# Nanobody substitutions against very short patch repair endonuclease

The target is very short patch repair endonuclease.

Target sequence: MTDIVDQKTRSRMMSGIRGKDTKPELALRRALHARGFRFRLHSKKVHGRPDLVLPKYRAVVFVHGCFWHRHEGCRYATTPATRSEFWRAKFAANVARDSVVRGALLDQGWRVATIWECALRKPEQVFVAADRLAEWLVAAGDTLELGENEASAHVREGEDAGSFH

Starting nanobody, numbered sequentially: EVQLVESGGGLVQPGGSLTLSCAASGFTSSRYASAWYRQAPGKKRELVAGIFDDGDIRYDDSVKGRFTISRDNAKNSVYLQMNSLRAEDTAVYYCARVYYSRYGIEREVWGQGTLVTVSS

Here is the predicted structure of the unmutated complex.
């Protein structure tokens, strides 16, 4: 019987985190609101119940947890070593649903942004992610995908390399 | 600390029915999935059925249509209704609970098992 959880894991379990109105999602919403954007939350009228709906921009935003929605190449999209068939089926269902929902929304004329939670773990990342999302909202593109690499304050291509933090 | 206790196993004739129960004790605020596994003599432990906190349910193909997993959150319990039992369903049945957060899996907890014997 060696299933004792380490202290770090135990602390996270005791704090609890729910799927709706999560801290990262809330932080992104506040940053967008501060930039003058207005939106509807978890609208039942839009296919797939996006986290944010911005009708003025014909846009919807999903905030996806990397583990559950299988962010490809992400360090947080780990796969459990044991019980892999149990988890594979659950993950496959989530990915399939995400694909169907995204396709349906695009077919209905919506622009679709996917913001991975790895892009929203630190305040400075949220700030960058909100800027990137705001730029996309007023631009012409149909899709956006932001992960931690895209929400980095690192040197941008063709920019001064010495000014990041 | 969460502990799981299975009950409801026993001897039953082919075609019969049994209901397995898995009661959890202890406190947790974490999300979790519950599952039933079974292990026949000389075989690997295999998934029978699982239920996630969002209501998503999974069955092994060999039991689909005969077994039903359910939960009662008020009693902190999970059940496995086993109908049309066959000799090949003979095994020790284990309840498992996998706790998780938005960041991934936190821990797994297992019961001690309950024996189901299907024999004439």
């Amino acid at each position: 019987m060696t299933d004792i959880v380490d202290q770090k894991t135990r602390s996270r379990m005791m704090s609890g985190i729910r799927g709706k109105d999560t801290k990262p999602e809330l932080a992104l919403r506040r940053a967008l609101h501060a930039r003058g954007f207005r939106f509807r939350l978890h609208s039942k009228k839009v296919h797939g119940r996006p986290d944010l709906v911005l009708p003025k921009y014909r846009a919807v935003v999903f905030v996806h947890g990397c583990f559950w929605h299988r962010h490809e190449g992400c360090r947080y999209a780990t796969t459990p070593a044991t019980r892999s068939e149990f988890w594979r089926a659950k993950f496959a269902a989530n990915v399939a649903r995400d694909s169907v929902v995204r396709g349906a929304l695009l077919d209905q004329g919506w622009r679709v942004a996917t913001i991975w939670e790895c892009a929203l773990r630190k305040p400075e990342q949220v700030f960058v992610a909100a800027d990137r999302l705001a730029e996309w909202l007023v631009a012409a593109g149909d899709t956006l995908e932001l992960g931690e690499n895209e929400a980095s304050a690192h040197v941008r291509e063709g920019e001064d390399a010495g000014s990041f933090h | 600390e969460v502990q799981l206790v299975e009950s409801g196993g026993g001897l039953v004739q082919p075609g019969g029915s049994l209901t397995l129960s898995c009661a959890a004790s202890g406190f947790t605020s974490s999300r979790y999935a519950s599952a039933w596994y079974r292990q026949a003599p000389g075989k690997k432990r295999e998934l029978v059925a699982g239920i996630f906190d969002d209501g998503d349910i999974r069955y092994d193909d060999s039991v689909k249509g005969r077994f039903t997993i359910s939960r009662d959150n008020a009693k902190n319990s999970v059940y496995l209704q086993m109908n049309s039992l066959r000799a090949e369903d003979t095994a020790v049945y284990y309840c498992a609970r996998v706790y998780y957060s938005r960041y991934g899996i936190e821990r797994e907890v297992w019961g001690q098992g309950t024996l189901v014997t299907v024999s004439s």

All structures here are computer models, and the effects on binding are predicted from them rather than measured.

## Ser30→Asn

The starting nanobody has no reliable pose, so its contacts are unknown. What happens when Ser30 in CDR1 becomes asparagine?

Prediction: Expected affinity is about the same, and the pose stays uncertain. The starting design remains the current lead.

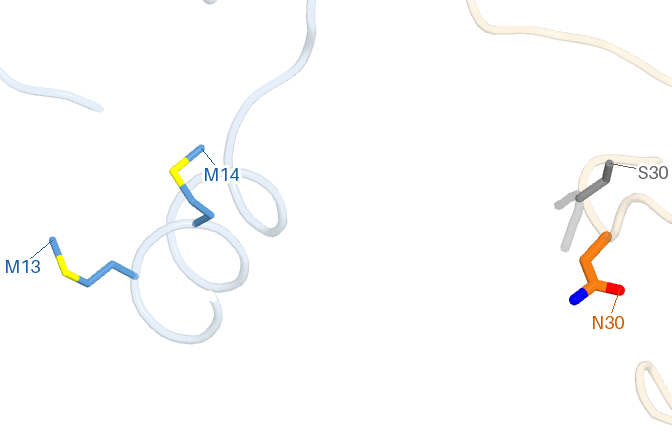
Ser30→Asn near target Met13 and Met14, with the old side chain gray, the new one orange and target residues blue. Here and below, any dashes link polar atoms that lie close in one sampled model; the discussion ignores those that don't recur across predictions.

## Phe52→Glu

What if a negatively charged glutamate replaces the aromatic Phe52 in CDR2?

Prediction: This design ranks worse. Losing a nonpolar ring may be the cost, but there are no dependable contacts to confirm it.

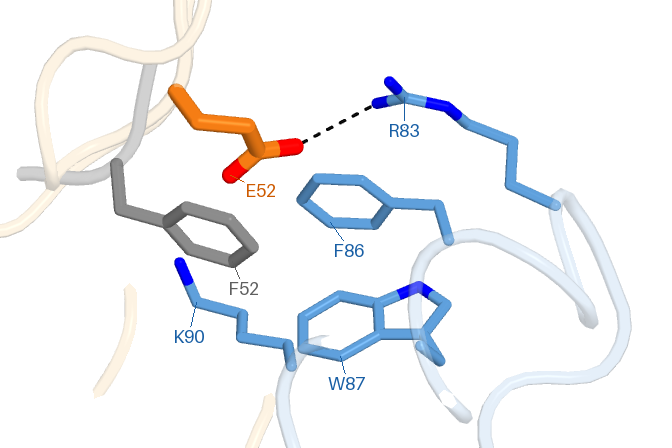
Phe52→Glu with target Arg83, Phe86, Trp87 and Lys90.

## Tyr99→Phe

Does removing the hydroxyl from Tyr99 in CDR3 matter?

Prediction: The ranking hardly moves, and the pose is still unresolved. Tyrosine stays.

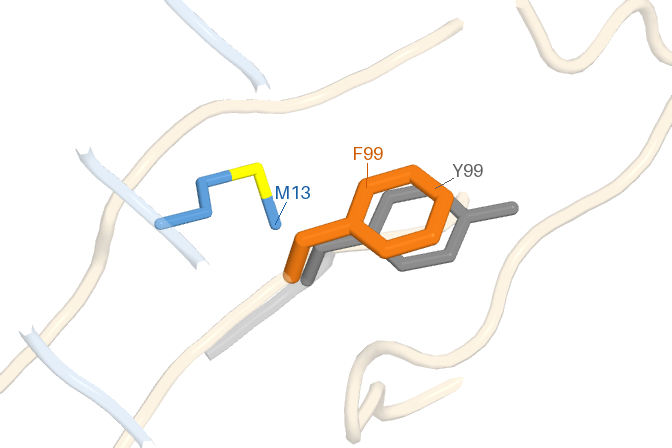
Tyr99→Phe near target Met13.

## Tyr100→Phe

How does the same substitution fare at the next CDR3 residue, Tyr100?

Prediction: Predicted affinity holds level, again without a trustworthy pose. The substitution is not kept.

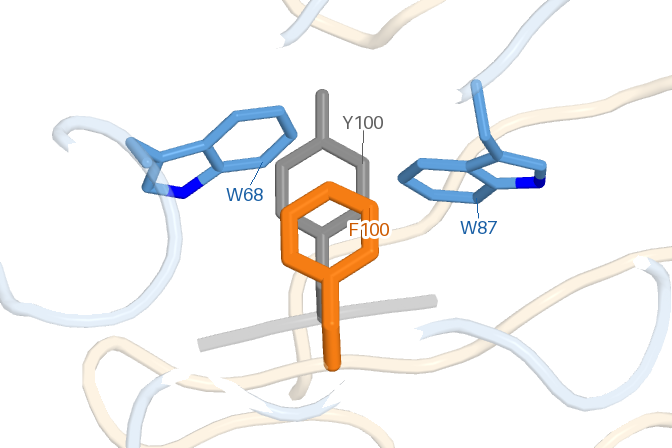
Tyr100→Phe with target Trp68 and Trp87.

## Phe52→Leu + Arg102→Ser

What if CDR2 trades its Phe52 ring for leucine while CDR3 trades the long, charged Arg102 for serine?

Prediction: The pair ranks about even with the current lead and is set aside. The pose is too uncertain to show what either contributes.

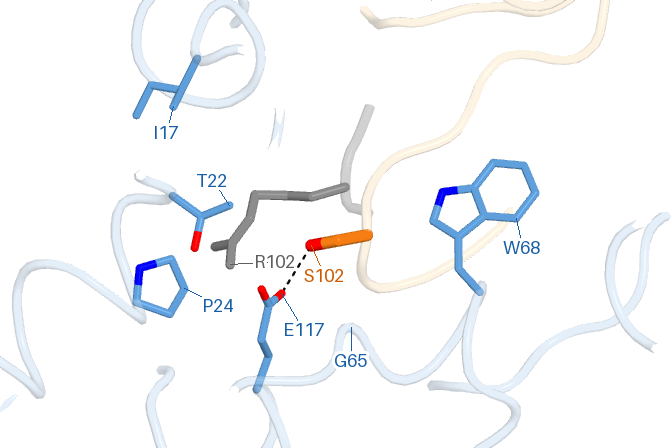
Arg102→Ser with target Pro24, Trp68 and Glu117.

## Phe52→Leu

What does leucine at binder position 52 do alone?

Prediction: It is expected to reduce affinity. Ser102 may have offset this loss in the preceding design, though no reliable contacts show how.

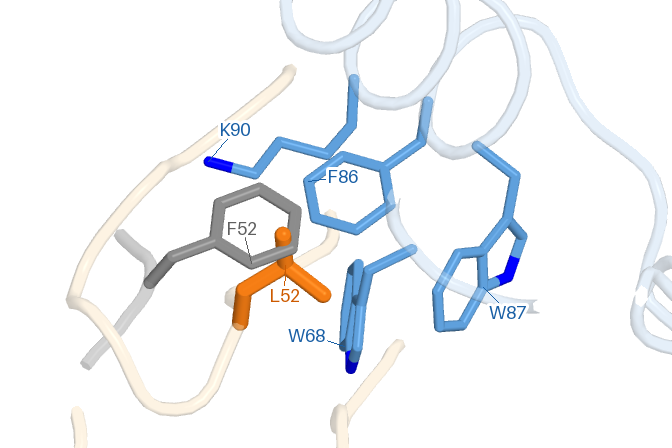
Phe52→Leu with target Trp68, Phe86, Trp87 and Lys90.

## Arg102→His

What if Arg102 in CDR3 becomes histidine, which is shorter and mostly uncharged?

Prediction: Expected affinity changes little, and placement remains unclear. The starting design is still the current lead.

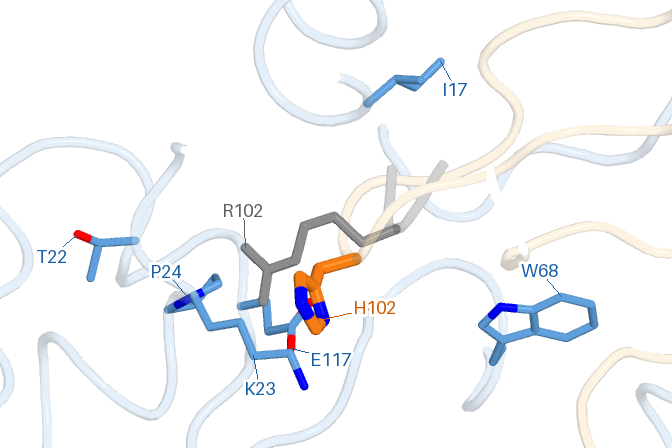
Arg102→His with target Lys23, Pro24, Trp68 and Glu117.

## Arg58→Tyr

Arg58 in CDR2 has no established partner. What follows from exchanging its positive charge for an aromatic ring?

Prediction: This design is expected to be a stronger binder and becomes the current lead. It has a defined pose, with Tyr58 resting against target Glu85 and Phe86. The ring probably covers this helix surface better than a flexible arginine.

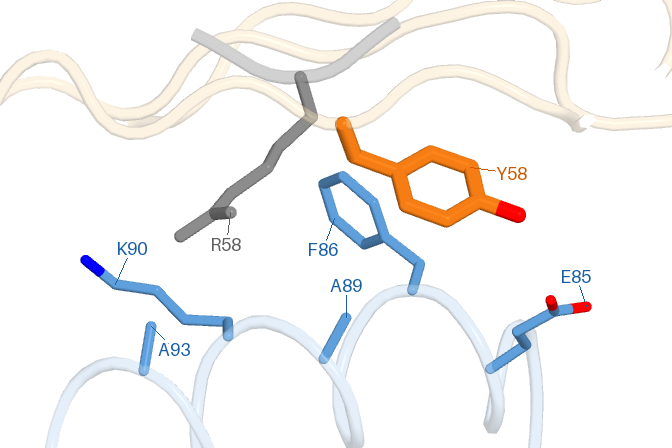
Arg58→Tyr with target Glu85, Phe86, Ala89 and Lys90.

## Phe27→Asp + Phe52→Ile

Phe27 in CDR1 makes no consistent target contact, whereas Phe52 lies against target Phe86, Trp87 and Lys90. What if they become aspartate and isoleucine?

Prediction: Predicted affinity falls sharply, and the pose is no longer dependable. Losing the Phe52 ring is a plausible cause, but Asp27 could also disturb CDR1, and the effects cannot be separated.

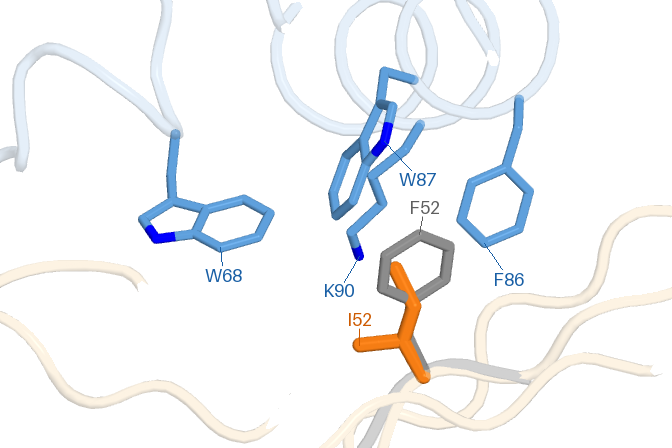
Phe52→Ile, laid onto the earlier design's pose, with target Trp68, Phe86, Trp87 and Lys90.

## Tyr100→Ala + Arg107→Lys

In CDR3, Tyr100 touches target Trp68 and Trp87, while Arg107 has no regular partner. How do alanine and lysine compare?

Prediction: The design ranks worse. Ala100 reaches only target Trp68, and Lys107 finds no steady contact. The pose shifts, costing binder Asp56 its packing against target Lys90 and binder Tyr58 its contact with target Phe86. The missing ring is a likely factor, although it is not tested alone.

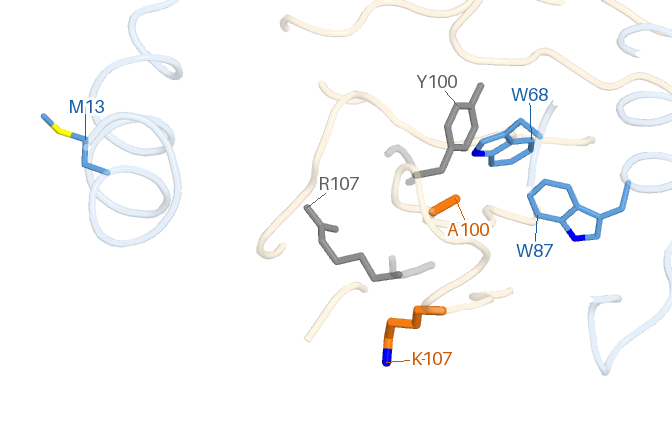
Tyr100→Ala + Arg107→Lys with target Met13, Trp68 and Trp87.

## Phe52→Trp + Val98→Ile

Binder Phe52 meets target Phe86, Trp87 and Lys90, and Val98 in CDR3 also touches that tryptophan. What if both side chains grow?

Prediction: Expected affinity is roughly unchanged, so neither is kept. In a shifted pose, Trp52 adds target Trp68 and Ile98 adds target Phe86. A larger ring seems tolerated, but the extra contacts bring no clear gain.

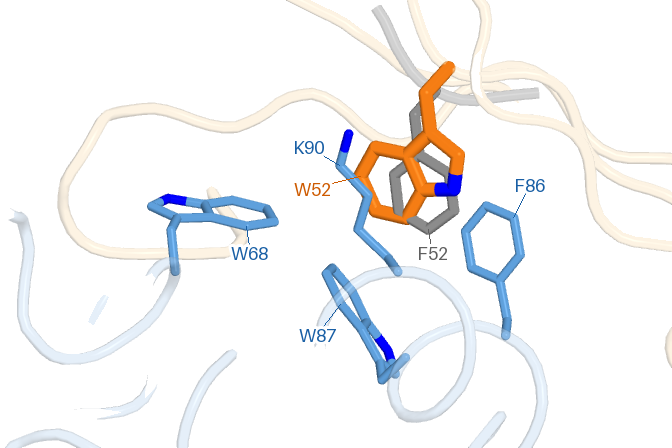
Phe52→Trp with target Trp68, Phe86, Trp87 and Lys90.

## Ser101→Thr

Ser101 in CDR3 hydrogen-bonds to target Trp68 through its backbone. Does an added methyl group make a difference?

Prediction: The design ranks about the same, and serine stays. Thr101 keeps the bond, presumably because it needs no particular side chain. Elsewhere, binder Tyr37 loses its hydrogen bond to target Arg83, and binder Arg102 its packing against target Glu117.

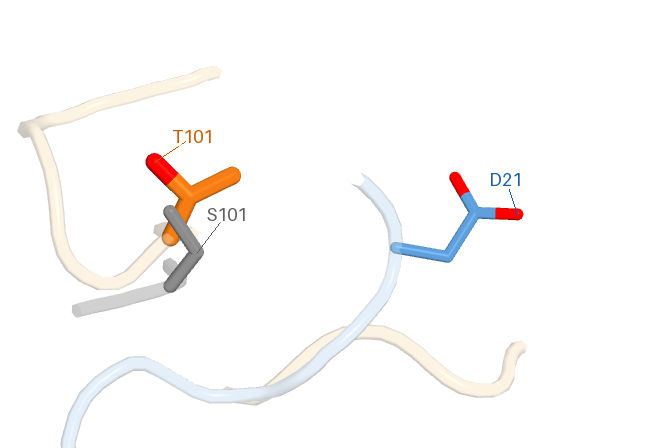
Ser101→Thr near target Asp21.

## Ile105→Pro

Ile105 in CDR3 sits against target Pro80 and Trp87. What does proline do here?

Prediction: Predicted affinity rises, and Pro105 joins Tyr58 in the current lead. It keeps both contacts and adds target Phe67, although binder Val98 and Arg102 stop packing against target Trp87 and Glu117, respectively. Proline's compact ring may fit this nonpolar patch while stiffening the loop.

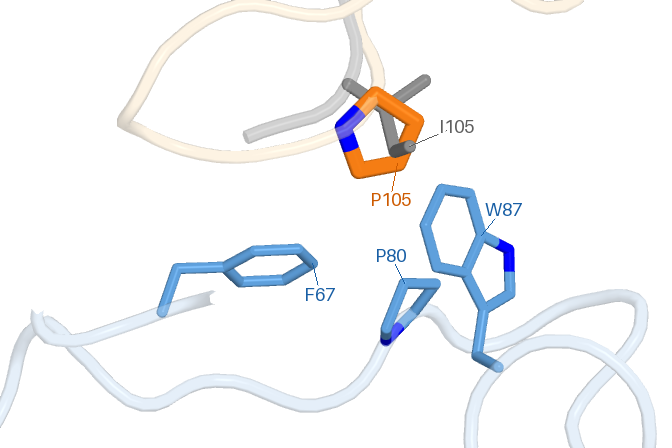
Ile105→Pro with target Phe67, Pro80 and Trp87.

## Phe52→Leu alongside Tyr58 and Pro105

Binder Phe52 now nestles among target Trp68, Phe86, Trp87 and Lys90. How does leucine fare in this setting?

Prediction: The design is expected to be a much weaker binder, and its pose becomes uncertain. This lone substitution suggests that the target's aromatic cluster favors a flat ring over a branched, nonpolar chain.

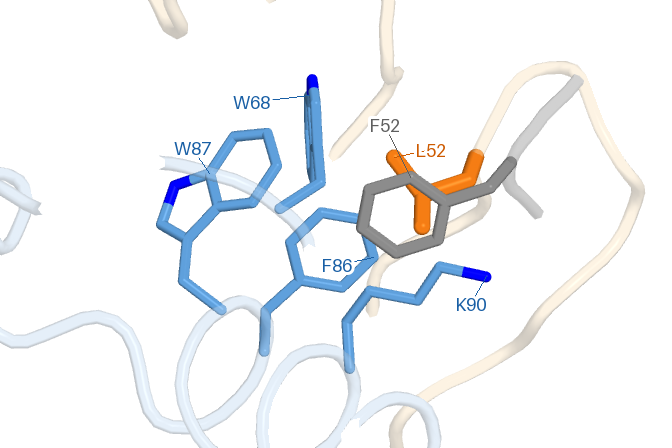
Phe52→Leu with target Trp68, Phe86, Trp87 and Lys90.

## Asp56→Tyr

Asp56 in CDR2 lies against target Lys90 and forms salt bridges with it and Arg97. What if tyrosine takes its place?

Prediction: The substitution is expected to reduce affinity. In a shifted pose, Tyr56 touches target Ala89, Lys90 and Ala93 and hydrogen-bonds to the Ala89 backbone. Binder Tyr103 also gains a hydrogen bond to target Arg121. These additions apparently do not repay the lost charge pairing.

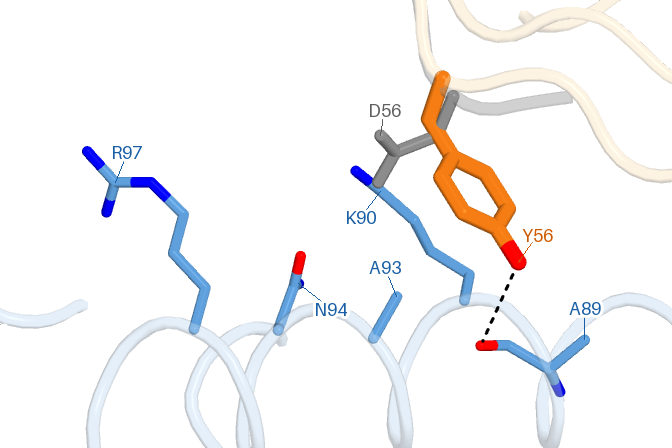
Asp56→Tyr with target Ala89, Lys90, Ala93 and Arg97.

## Gly50→Gln + Tyr103→Ala

Gly50 in CDR2 grazes target Phe86, and Tyr103 in CDR3 grazes target Phe67. What comes of enlarging the first and trimming the second?

Prediction: Modelled affinity stays about level, and the current lead stands. Gln50 rests on target Phe86 and hydrogen-bonds to its backbone, while Ala103 only brushes target Phe67 and Thr78. The pose moves, adding contacts around target Glu85 and Phe86, but binder Tyr37 loses target Arg83 and binder Asp56 no longer packs against target Lys90. Gains and losses may cancel.

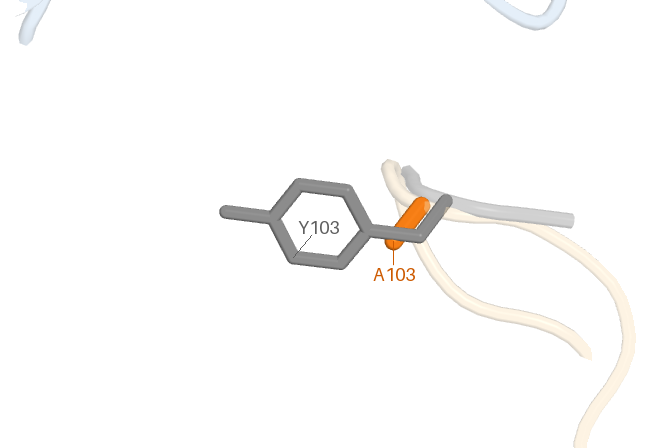
Tyr103→Ala, with the old binder laid onto the new pose and no target residue near enough to draw.

## Gly104→Tyr

Gly104 in CDR3 lightly touches target Phe67 and Trp68. What happens when it gains a large aromatic side chain?

Prediction: Predicted affinity falls. Tyr104 reaches target Met14 and Phe67, and the shifted pose adds packing at target Phe86 and Trp87. However, the hydrogen bonds from binder Tyr37 and Ser101 disappear, as does binder Tyr58's contact with target Phe86. The loop may need glycine's small size or flexibility.

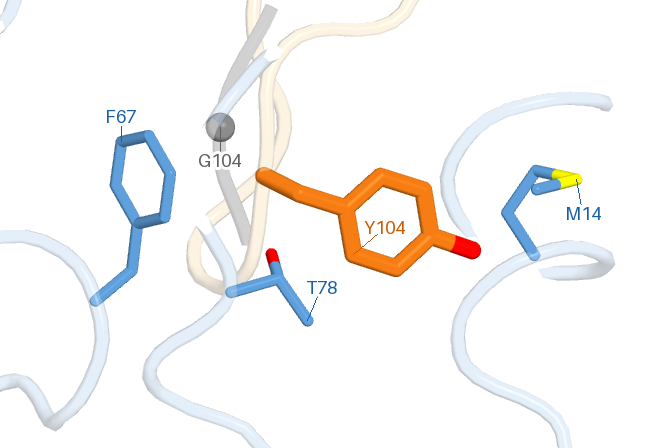
Gly104→Tyr with target Met14, Phe67 and Thr78.

## Val98→Ile + Arg107→Asp

In CDR3, Val98 now scarcely reaches target Trp87, and Arg107 has no steady partner. What if the first grows and the second reverses its charge?

Prediction: The pair is expected to enhance affinity and is carried forward. Ile98 lies against target Arg83 and Phe86, while Asp107 makes no lasting contact. Fuller packing, a more suitable overall charge or both could be responsible. Neither substitution is tested alone, and Ile98 brings no clear gain when paired with Trp52.

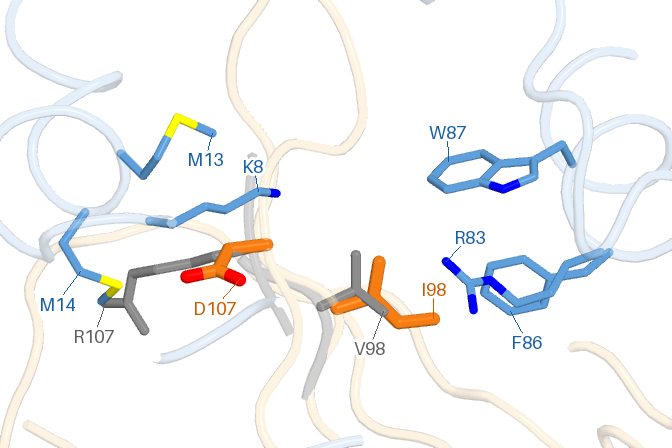
Val98→Ile + Arg107→Asp, with the old binder laid onto the new pose, near target Lys8, Met13, Arg83, Phe86 and Trp87.

## Arg58→Tyr + Val98→Ile + Ile105→Pro + Arg107→Asp

The best design overall carries these four substitutions. It ranks far better than the start and has a confidently predicted interface.

Final sequence: EVQLVESGGGLVQPGGSLTLSCAASGFTSSRYASAWYRQAPGKKRELVAGIFDDGDIYYDDSVKGRFTISRDNAKNSVYLQMNSLRAEDTAVYYCARIYYSRYGPEDEVWGQGTLVTVSS

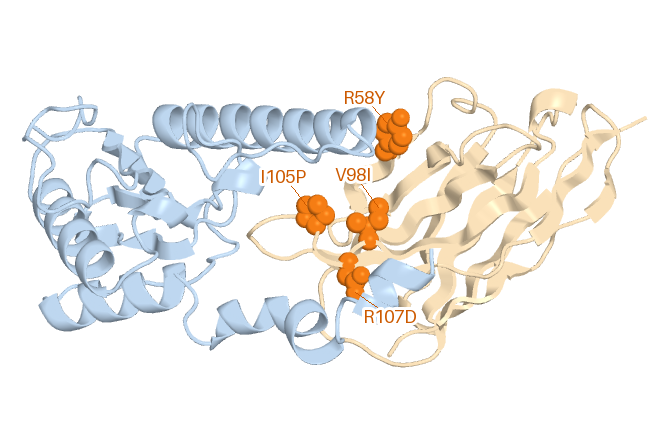
The final complex, with the target pale blue, the binder pale orange and the substituted side chains as orange spheres.

## What does this target want from a binder?

The predictions favor rings and nonpolar side chains over the target's Phe67, Trp68, Phe86 and Trp87. On the binder, that means aromatic residues at 52, 58 and probably 100, with a compact proline at 105. Ile98 and Asp107 are favored as a pair. Framework Leu47 and Trp110 add packing against target Phe86 and Met1, respectively.

Around this patch, the models favor complementary charges. Binder Asp54 and Asp56 pair with target Lys90, Asp56 also with target Arg97, and binder Glu108 with target Arg83. Binder Arg102 pairs with target Glu25 and Glu117, though its benefit is unproven. Binder Tyr37 and the Ser101 backbone supply hydrogen bonds to target Arg83 and Trp68, respectively.

The predictions argue against aliphatic or acidic residues at binder position 52, trading the charge at 56 for a ring, and tyrosine's bulk at 104. In these designs, new contacts that come with a shifted pose bring no expected gain in affinity.